The target was a bacterial response regulator transcription factor, possibly only one domain of the full protein. Target sequence: MKKYKVMIIDDDPVIRELLVINLQAKGYETLAMASGHEALEMFSQTVPDLILLDVMMPDIDGWEVLKIVRDHFEPDEVKILMLTAKNTERDKLIGKSILKADEYVTKPFDLPELFRLIEDLLGEQ

The site on the target took in helical residues L40, E41, F43, S44, Q45, I68, D71 and H72, and loop residues T46, V47, F73, E74, E77 and V78.

The binder was a nanobody (VHH), numbered here sequentially along its chain. Starting sequence: DVQLQASGGGSVQAGGSLRLSCVASQNNVRFIFAGWYRQVPGSQRERVALITDQRPILAGSVEGRFTISRDNAKNSIYLQMNNLKPEDSAVYYCRAFAGQTYWGQGTQVTVSS

The predicted pose of the binder on its target:
């Protein structure tokens, strides 16, 4: 049984803790990062199967993180689910069409729905 | 300012081998991930190989024939290319991420039948 590694990149400690607790309860290995630069540096030690990626972060925004990961990794190597406040349909289109995020979820999010998407992305079911 | 120097290209007959090297100009560079890309004129660059500390990833077309490796002490990555085929002919580029993305200049590989 493969144990998937999920990286959480979100500067809100409440969101990080919520996601870590629930992901670990589902059997995922978790890595919680407070910033985009911290997250990218962690790739030197491990490459996650899935990234839950917040857009609004203080050092580097989630769109820029997405671009860097997609410049180097394909979607079948690293899955990326964007977590963002409800914003324009333009941002969603850019994220999926141009920058190739795998999924896009608005905050506040429904945990059962989020986890169903996570399972679908990782091919569990 | 960090620069990547790619070398080791050349001409070889089908079935032969070449080893490409890519060296960073500064010793304090830590590659977070790095790889090799190739480009045939008129086509987009395609990734041939990528390496992190954990695992290499190879394109399907070169799996079993090419090996990527790295030497962090020398800020270098290598591509060993065995059993070369004419379709491997291309300009090969190294690329690395170490806080930002760097590209090397190309090195030509030509495989004659």
């Amino acid at each position: 049984m493969k144990k998937y590694k999920v990286m959480i990149i979100d500067d809100d400690p409440v969101i990080r803790e919520l996601l870590v607790i629930n992901l670990q309860a589902k059997g995922y290995e978790t890595l919680a990062m407070a910033s985009g630069h911290e997250a990218l540096e962690m790739f030197s030690q491990t490459v996650p199967d899935l990234i839950l990626l917040d857009v609004m972060m203080p050092d580097i925004d989630g769109w820029e993180v997405l671009k860097i990961v997609r410049d180097h990794f394909e979607p079948d190597e690293v899955k990326i689910l964007m977590l963002t406040a409800k914003n324009t349909e333009r941002d969603k289109l850019i994220g999926k069409s141009i920058l190739k995020a795998d999924e896009y979820v608005t905050k506040p999010f429904d945990l059962p729905e989020l986890f169903r998407l996570i399972e679908d992305l990782l091919g569990e079911q | 300012d960090v620069q990547l120097q790619a070398s080791g290209g050349g001409s070889v007959q089908a079935g032969g081998s070449l080893r490409l090297s890519c060296v960073a100009s500064q010793n304090n560079v830590r590659f977070i991930f790095a790889g090799w890309y190739r480009q045939v004129p008129g086509s987009q660059r395609e990734r041939v190989a990528l390496i992190t500390d954990q695992r290499p990833i190879l394109a399907g077309s070169v799996e079993g024939r090419f090996t990527i490796s790295r030497d962090n002490a020398k800020n270098s990555i290598y591509l060993q290319m065995n059993n070369l085929k004419p379709e491997d002919s291309a300009v090969y580029y190294c690329r690395a991420f170490a806080g930002q993305t760097y590209w090397g200049q190309g090195t030509q590989v030509t495989v004659s039948s």

All structures and effects described came from a predictive model, and real binding may differ. Each design was made from, and compared with, the best one so far, called the template. At the outset, the binder's CDR1 lay against the target around F43, its CDR2 ran from target S44 across F73 to E77, and its CDR3 met target L40, I68, D71 and H72. Framework R47 hydrogen-bonded to the backbone of target H72 and formed a salt bridge with E77.

The binder with T52D+D53G was predicted to bind less avidly than the template. In CDR2, T52 had grazed target F43, V47 and F73, and D53 had rested against target S44. The model could not place the variant reliably. A carboxylate beside those nonpolar residues may have been costly, or glycine may have loosened the loop, but the swaps were not tested separately.

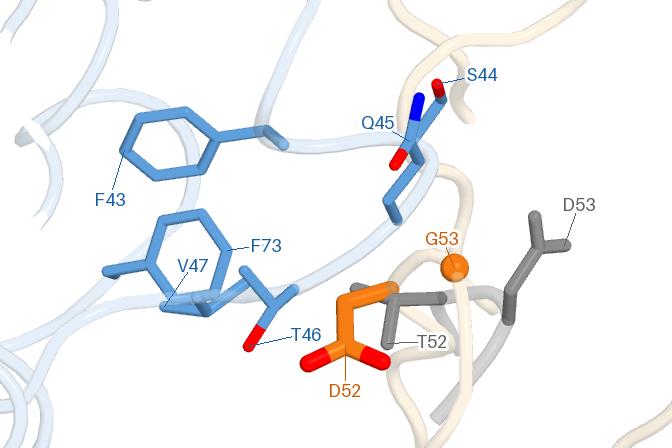
T52D+D53G near target F43, S44, V47 and F73, with old side chains in gray, new ones in orange and target residues in blue. Only one of the repeated predictions is pictured each time, with dashes for its possible hydrogen bonds; only those that persist from model to model count as bonds in the text.

With F97V, the predicted hold on the target loosened. The CDR3 phenylalanine had lain against target L40 and I68, and with valine the binding mode became uncertain. Valine is also hydrophobic but much shorter, so it probably could not cover the same surface.

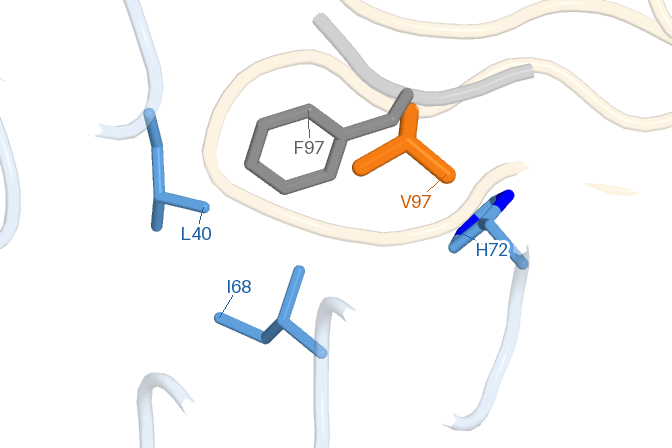
F97V laid onto the earlier design's pose, with target L40, I68 and H72.

The binder was next modified through F33I+F97Y, and its computed affinity held about steady. F33 in CDR1 had contacted target F43, H72 and F73, while F97 had covered target L40 and I68. Isoleucine kept the first position nonpolar and tyrosine kept a ring at the second, which may explain the tolerance. No dependable pose emerged, however, so the new contacts were unknown and the template was left unchanged.

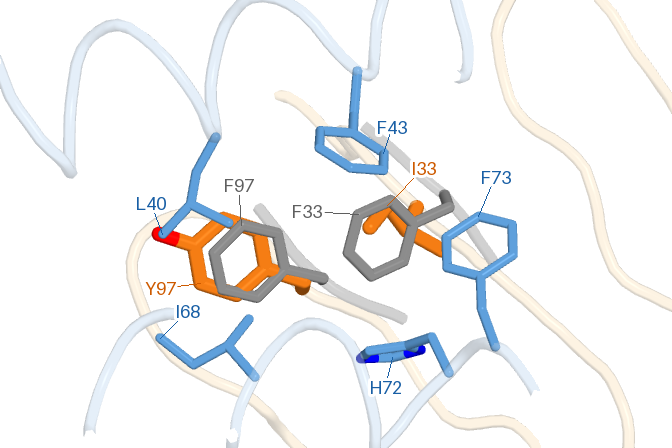
F33I+F97Y with target L40, F43, I68, H72 and F73.

The T101L swap was roughly neutral for predicted affinity. In CDR3, T101 had hydrogen-bonded to target H72, whereas leucine leaned on target I68. Binder F33 gained contact with target L40, but binder R95 lost its hydrogen bond to the backbone of target D71 and its contact with H72, and binder Q54 no longer rested on target Q45. The nonpolar gains seemed only to offset the losses, and the swap was not kept.

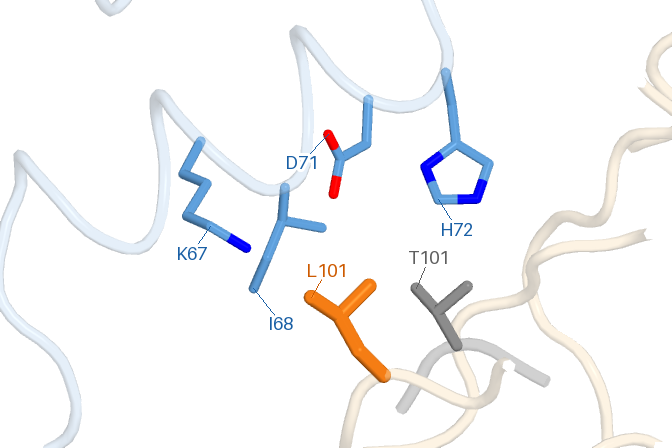
T101L with target I68, D71 and H72.

The D53A mutant was classed as affinity-enhancing in the prediction. Aspartate had touched target S44, and alanine touched both S44 and Q45. Binder R30 gained a hydrogen bond to target S44, binder T52 settled against target F73, and binder Q54 shifted its side-chain contact from target Q45 to V47. A small, uncharged side chain probably let CDR2 sit closer without the cost of partly burying a charge. This design became the template.

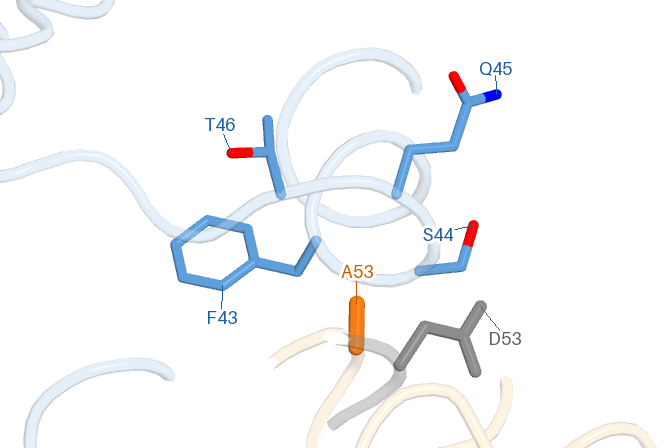
D53A with target F43, S44, Q45 and T46.

Following F97Y+T101D, the binder was expected to bind more strongly. Y97 covered target L40 and I68 as phenylalanine had. D101 preserved the hydrogen bond to target H72 and also pressed against that residue, while binder I32 reached target L40. The closer fit may have outweighed the repulsion expected from placing D101 near target D71. Neither swap could be credited alone, and both were carried forward.

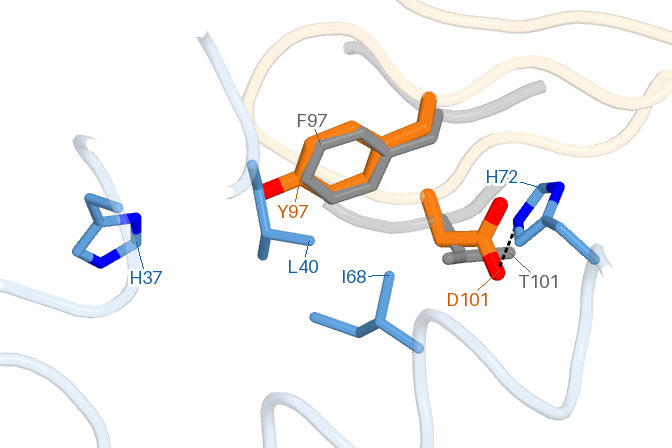
F97Y+T101D with target H37, L40, I68 and H72.

The binder with I32H+A53Q+I57N+D101Q was predicted to bind far less avidly than the template. I32 in CDR1 had spanned target L40, E41, F43 and S44, but histidine touched only E41. In CDR2, N57 gave up the contact isoleucine had made with target E77. Binder R30 lost its bonds to target E41 and S44, and binder F33 came off target F73.

New hydrogen bonds did form, from binder Q53 to target Q45, from binder Q101 to target D71 and H72, and from binder Y37 to target H72. They apparently could not make up for what was lost, although no one swap could be blamed.

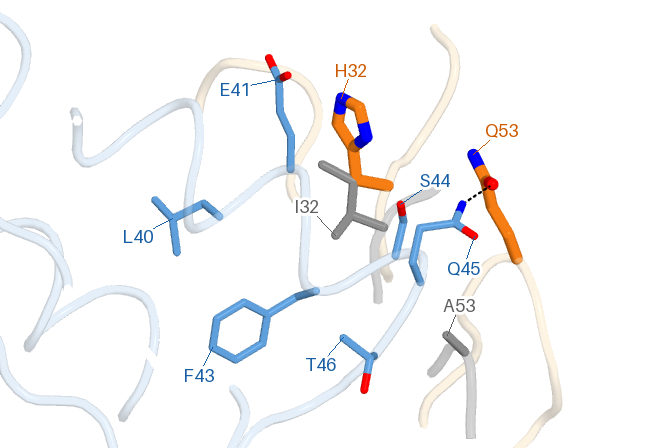
I32H+A53Q with target L40, E41, F43, S44 and Q45.

With I32D+L50Y, the modelled hold on the target loosened sharply, and the model found no convincing arrangement of the complex. Aspartate put a negative charge where isoleucine had met target L40, F43 and the acidic E41. Tyrosine added bulk in CDR2, where leucine had fitted against target F73. Either could have disrupted the fit.

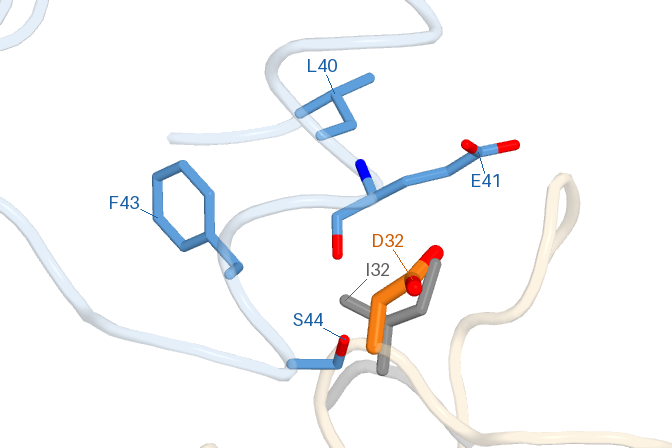
I32D with target L40, E41, F43 and S44.

When the binder was modified through F33P+I57R, its predicted affinity fell steeply. F33 had been nestled among target F43, I68, H72 and F73, and I57 had lain along target E77. Arginine might in principle have paired with that glutamate, but the pose was too uncertain to show it. Proline removed the aromatic ring and constrained the CDR1 backbone, a plausible cause that this pair of swaps could not establish.

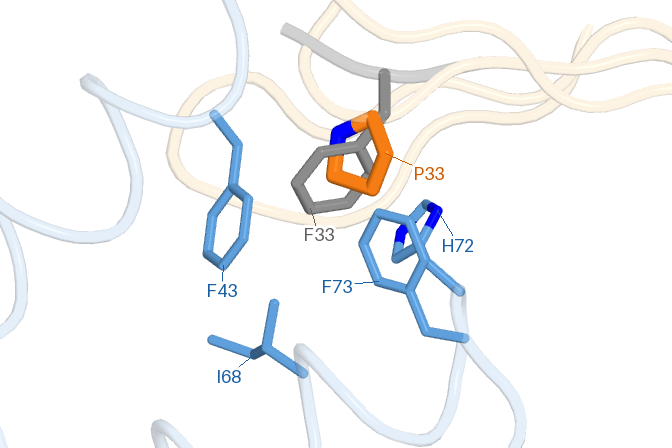
F33P with target F43, I68, H72 and F73.

The F33N swap greatly reduced computed affinity, and the binder could no longer be positioned with confidence. Here the loss belonged to position 33 alone. A short polar amide was probably a poor partner for the largely nonpolar surface of target F43, I68, H72 and F73. That reading also fitted the earlier tolerance of the design containing isoleucine.

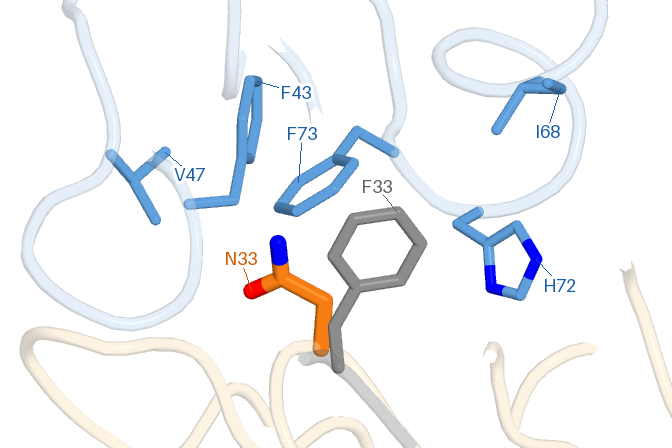
F33N laid onto the earlier design's pose, with target F43, I68, H72 and F73.

The prediction put the T52A mutant in the affinity-enhancing class. Threonine had contacted target V47 and F73, and alanine retained only F73, but its neighbours gained. Binder A53 formed a backbone-to-backbone hydrogen bond with target F43 and traded contact with S44 for T46, while binder I57 reached target F73. Binder R30 lost its hydrogen bond to target S44. Trimming the side chain seemed to let CDR2 settle more closely, and T52A joined the template.

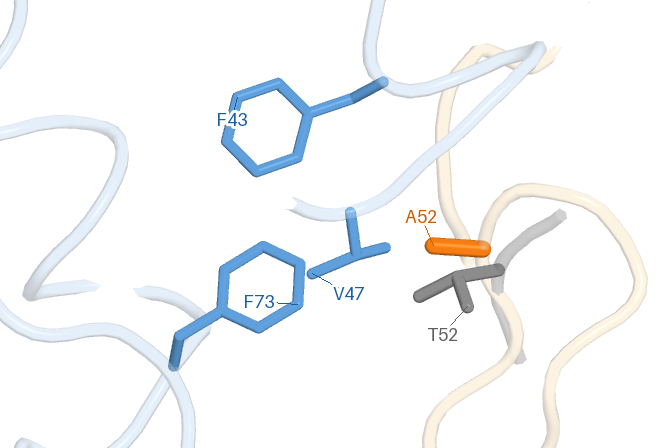
T52A with target F43, V47 and F73.

Following I32Q+L50Y, the binder was expected to bind more weakly. Glutamine kept contact with target E41 but left L40, F43 and S44, much as histidine had. Y50 moved from target F73 to H72 and hydrogen-bonded to it, while binder D101 lost its own bond to that histidine. New contacts from binder F33 to target I68 and from binder R55 to target V47 did not compensate. Lost nonpolar coverage was a likely cause, but the effects of the two swaps could not be separated.

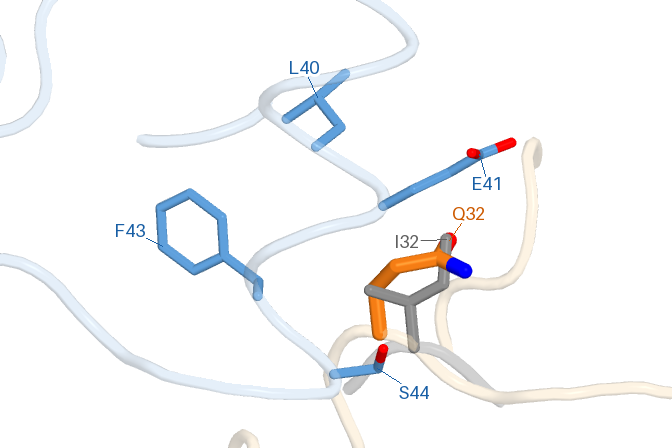
I32Q with target L40, E41, F43 and S44.

The binder with A98K was predicted to bind about as avidly as the template. This CDR3 alanine had made no lasting contact, whereas lysine formed a salt bridge with target E41. Binder Y97 gained contact with target H72, and binder A52 eased away from target F73. A surface salt bridge competes with water, which may be why it brought no clear gain. The template stayed as it was.

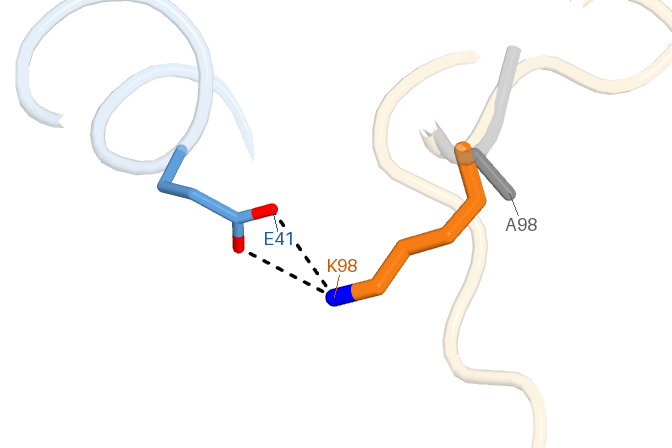
A98K with target E41.

With F33I+A98K, the predicted hold on the target tightened. K98 again paired with target E41, and binder Y97 and A52 shifted as before. I33 kept the contacts with target H72 and F73 but dropped the one with F43. Since A98K alone had been neutral, F33I made the difference, at least in the presence of K98. The contacts did not explain why the smaller side chain helped. Both swaps entered the template.

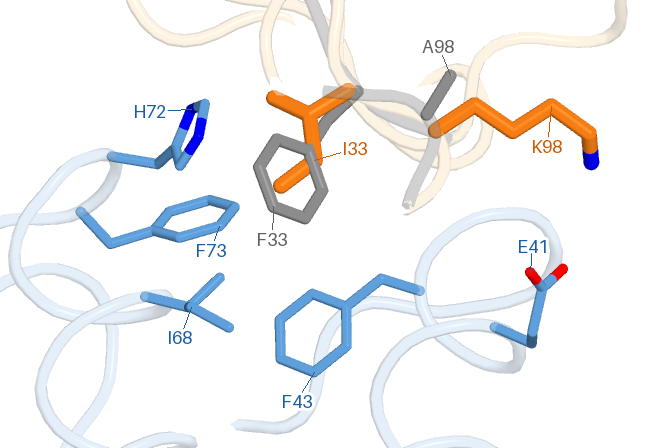
F33I+A98K with target E41, F43, H72 and F73.

The binder was then altered through I57H+R95T, and its computed affinity dropped a long way. H57 touched target F73 and E77, just as isoleucine had. In CDR3, R95 had formed a salt bridge with target D71, hydrogen-bonded to its backbone and lain against target H72, and threonine kept none of this. Losing the long, positive side chain was the likelier cause, although a cost from H57 could not be excluded.

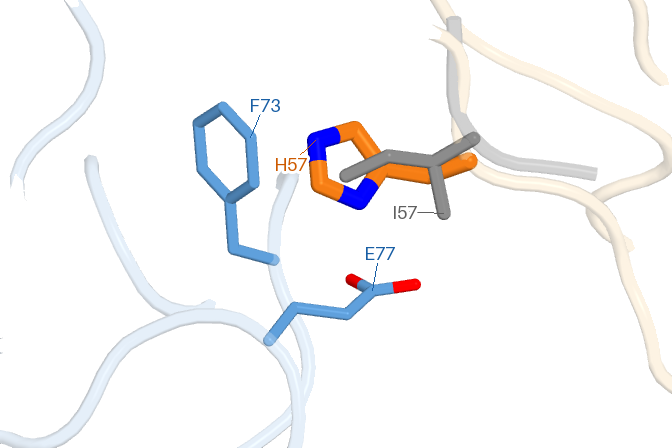
I57H with target F73 and E77.

The A52V+R95H swaps strongly reduced predicted affinity. Valine pressed against target F43, V47 and F73, which alanine had only brushed, and binder L50 gained contact with target H72. H95 touched and hydrogen-bonded to target H72 but lost arginine's links to D71. The added contacts did not rescue the design, perhaps because the D71 pairing mattered more, or because valine, like threonine, held CDR2 away from its best fit.

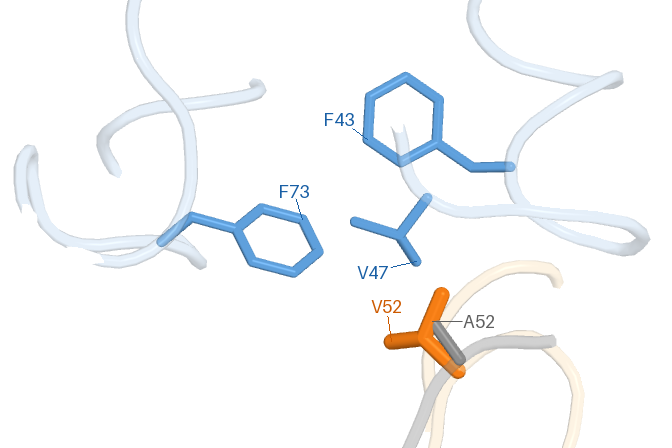
A52V with target F43, V47 and F73.

The I32V+A34V+Q54A+P56T mutant was predicted to be affinity-enhancing. V32 stayed against target E41, F43 and S44 while giving up L40. Positions 34 in CDR1 and 54 and 56 in CDR2 had no persistent target contact before or after. Nearby, binder R55 came to lie along target E77 and hydrogen-bond to its backbone, and binder L50 reached target H72. The benefit may have come indirectly from reshaped loops, but it could not be assigned to any one swap. All four were carried forward.

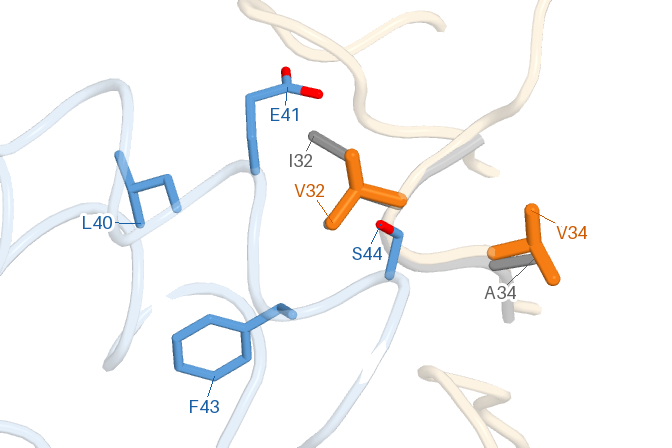
I32V+A34V with target L40, E41, F43 and S44.

Following R95S+G99A, the binder was expected to bind more weakly. Serine lost arginine's hydrogen bond to the backbone of target D71 and its contact with target H72. Position 99 in CDR3 only skimmed target E41, whether glycine or alanine. As in the other designs that replaced R95, the shorter side chain probably could not reach D71. The swaps were not kept.

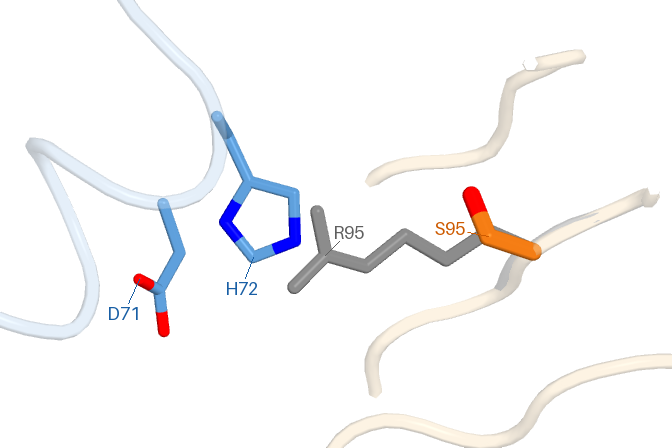
R95S with target D71 and H72.

The best design overall therefore carried I32V+F33I+A34V+T52A+D53A+Q54A+P56T+F97Y+A98K+T101D. It was predicted to bind far better than the starting nanobody, with a confidently modelled interface. Final sequence: DVQLQASGGGSVQAGGSLRLSCVASQNNVRFVIVGWYRQVPGSQRERVALIAAARTILAGSVEGRFTISRDNAKNSIYLQMNNLKPEDSAVYYCRAYKGQDYWGQGTQVTVSS

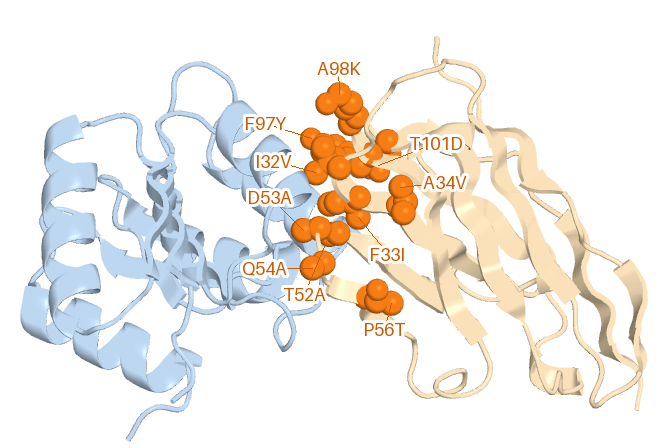
The whole final complex, with the target in pale blue, the binder in pale orange and side chains that differ from the start as orange spheres.

Taken together, the predictions favored nonpolar coverage of the target around F43, I68, H72 and F73. On the binder, that meant valine or isoleucine at 32, isoleucine or phenylalanine at 33, and an aromatic ring at 97. L50 and I57 also met target F73, though neither was varied alone. Alanine was preferred at 52 and 53, where the CDR2 backbone approached target F43.

Around this core, the favored designs kept binder R95 against target D71 and H72, a hydrogen bond from position 101 to target H72, and the untested R47 paired with target E77. K98 complemented target E41 but was not enough by itself.

The predictions argued against asparagine at 33 and valine at 97. With less certainty, because other swaps came with them, they also disfavored polar or charged residues at 32, proline at 33, tyrosine at 50 and any of the tested replacements for R95. Extra hydrogen bonds did not make up for giving up the nonpolar core or the arginine's grip on target D71.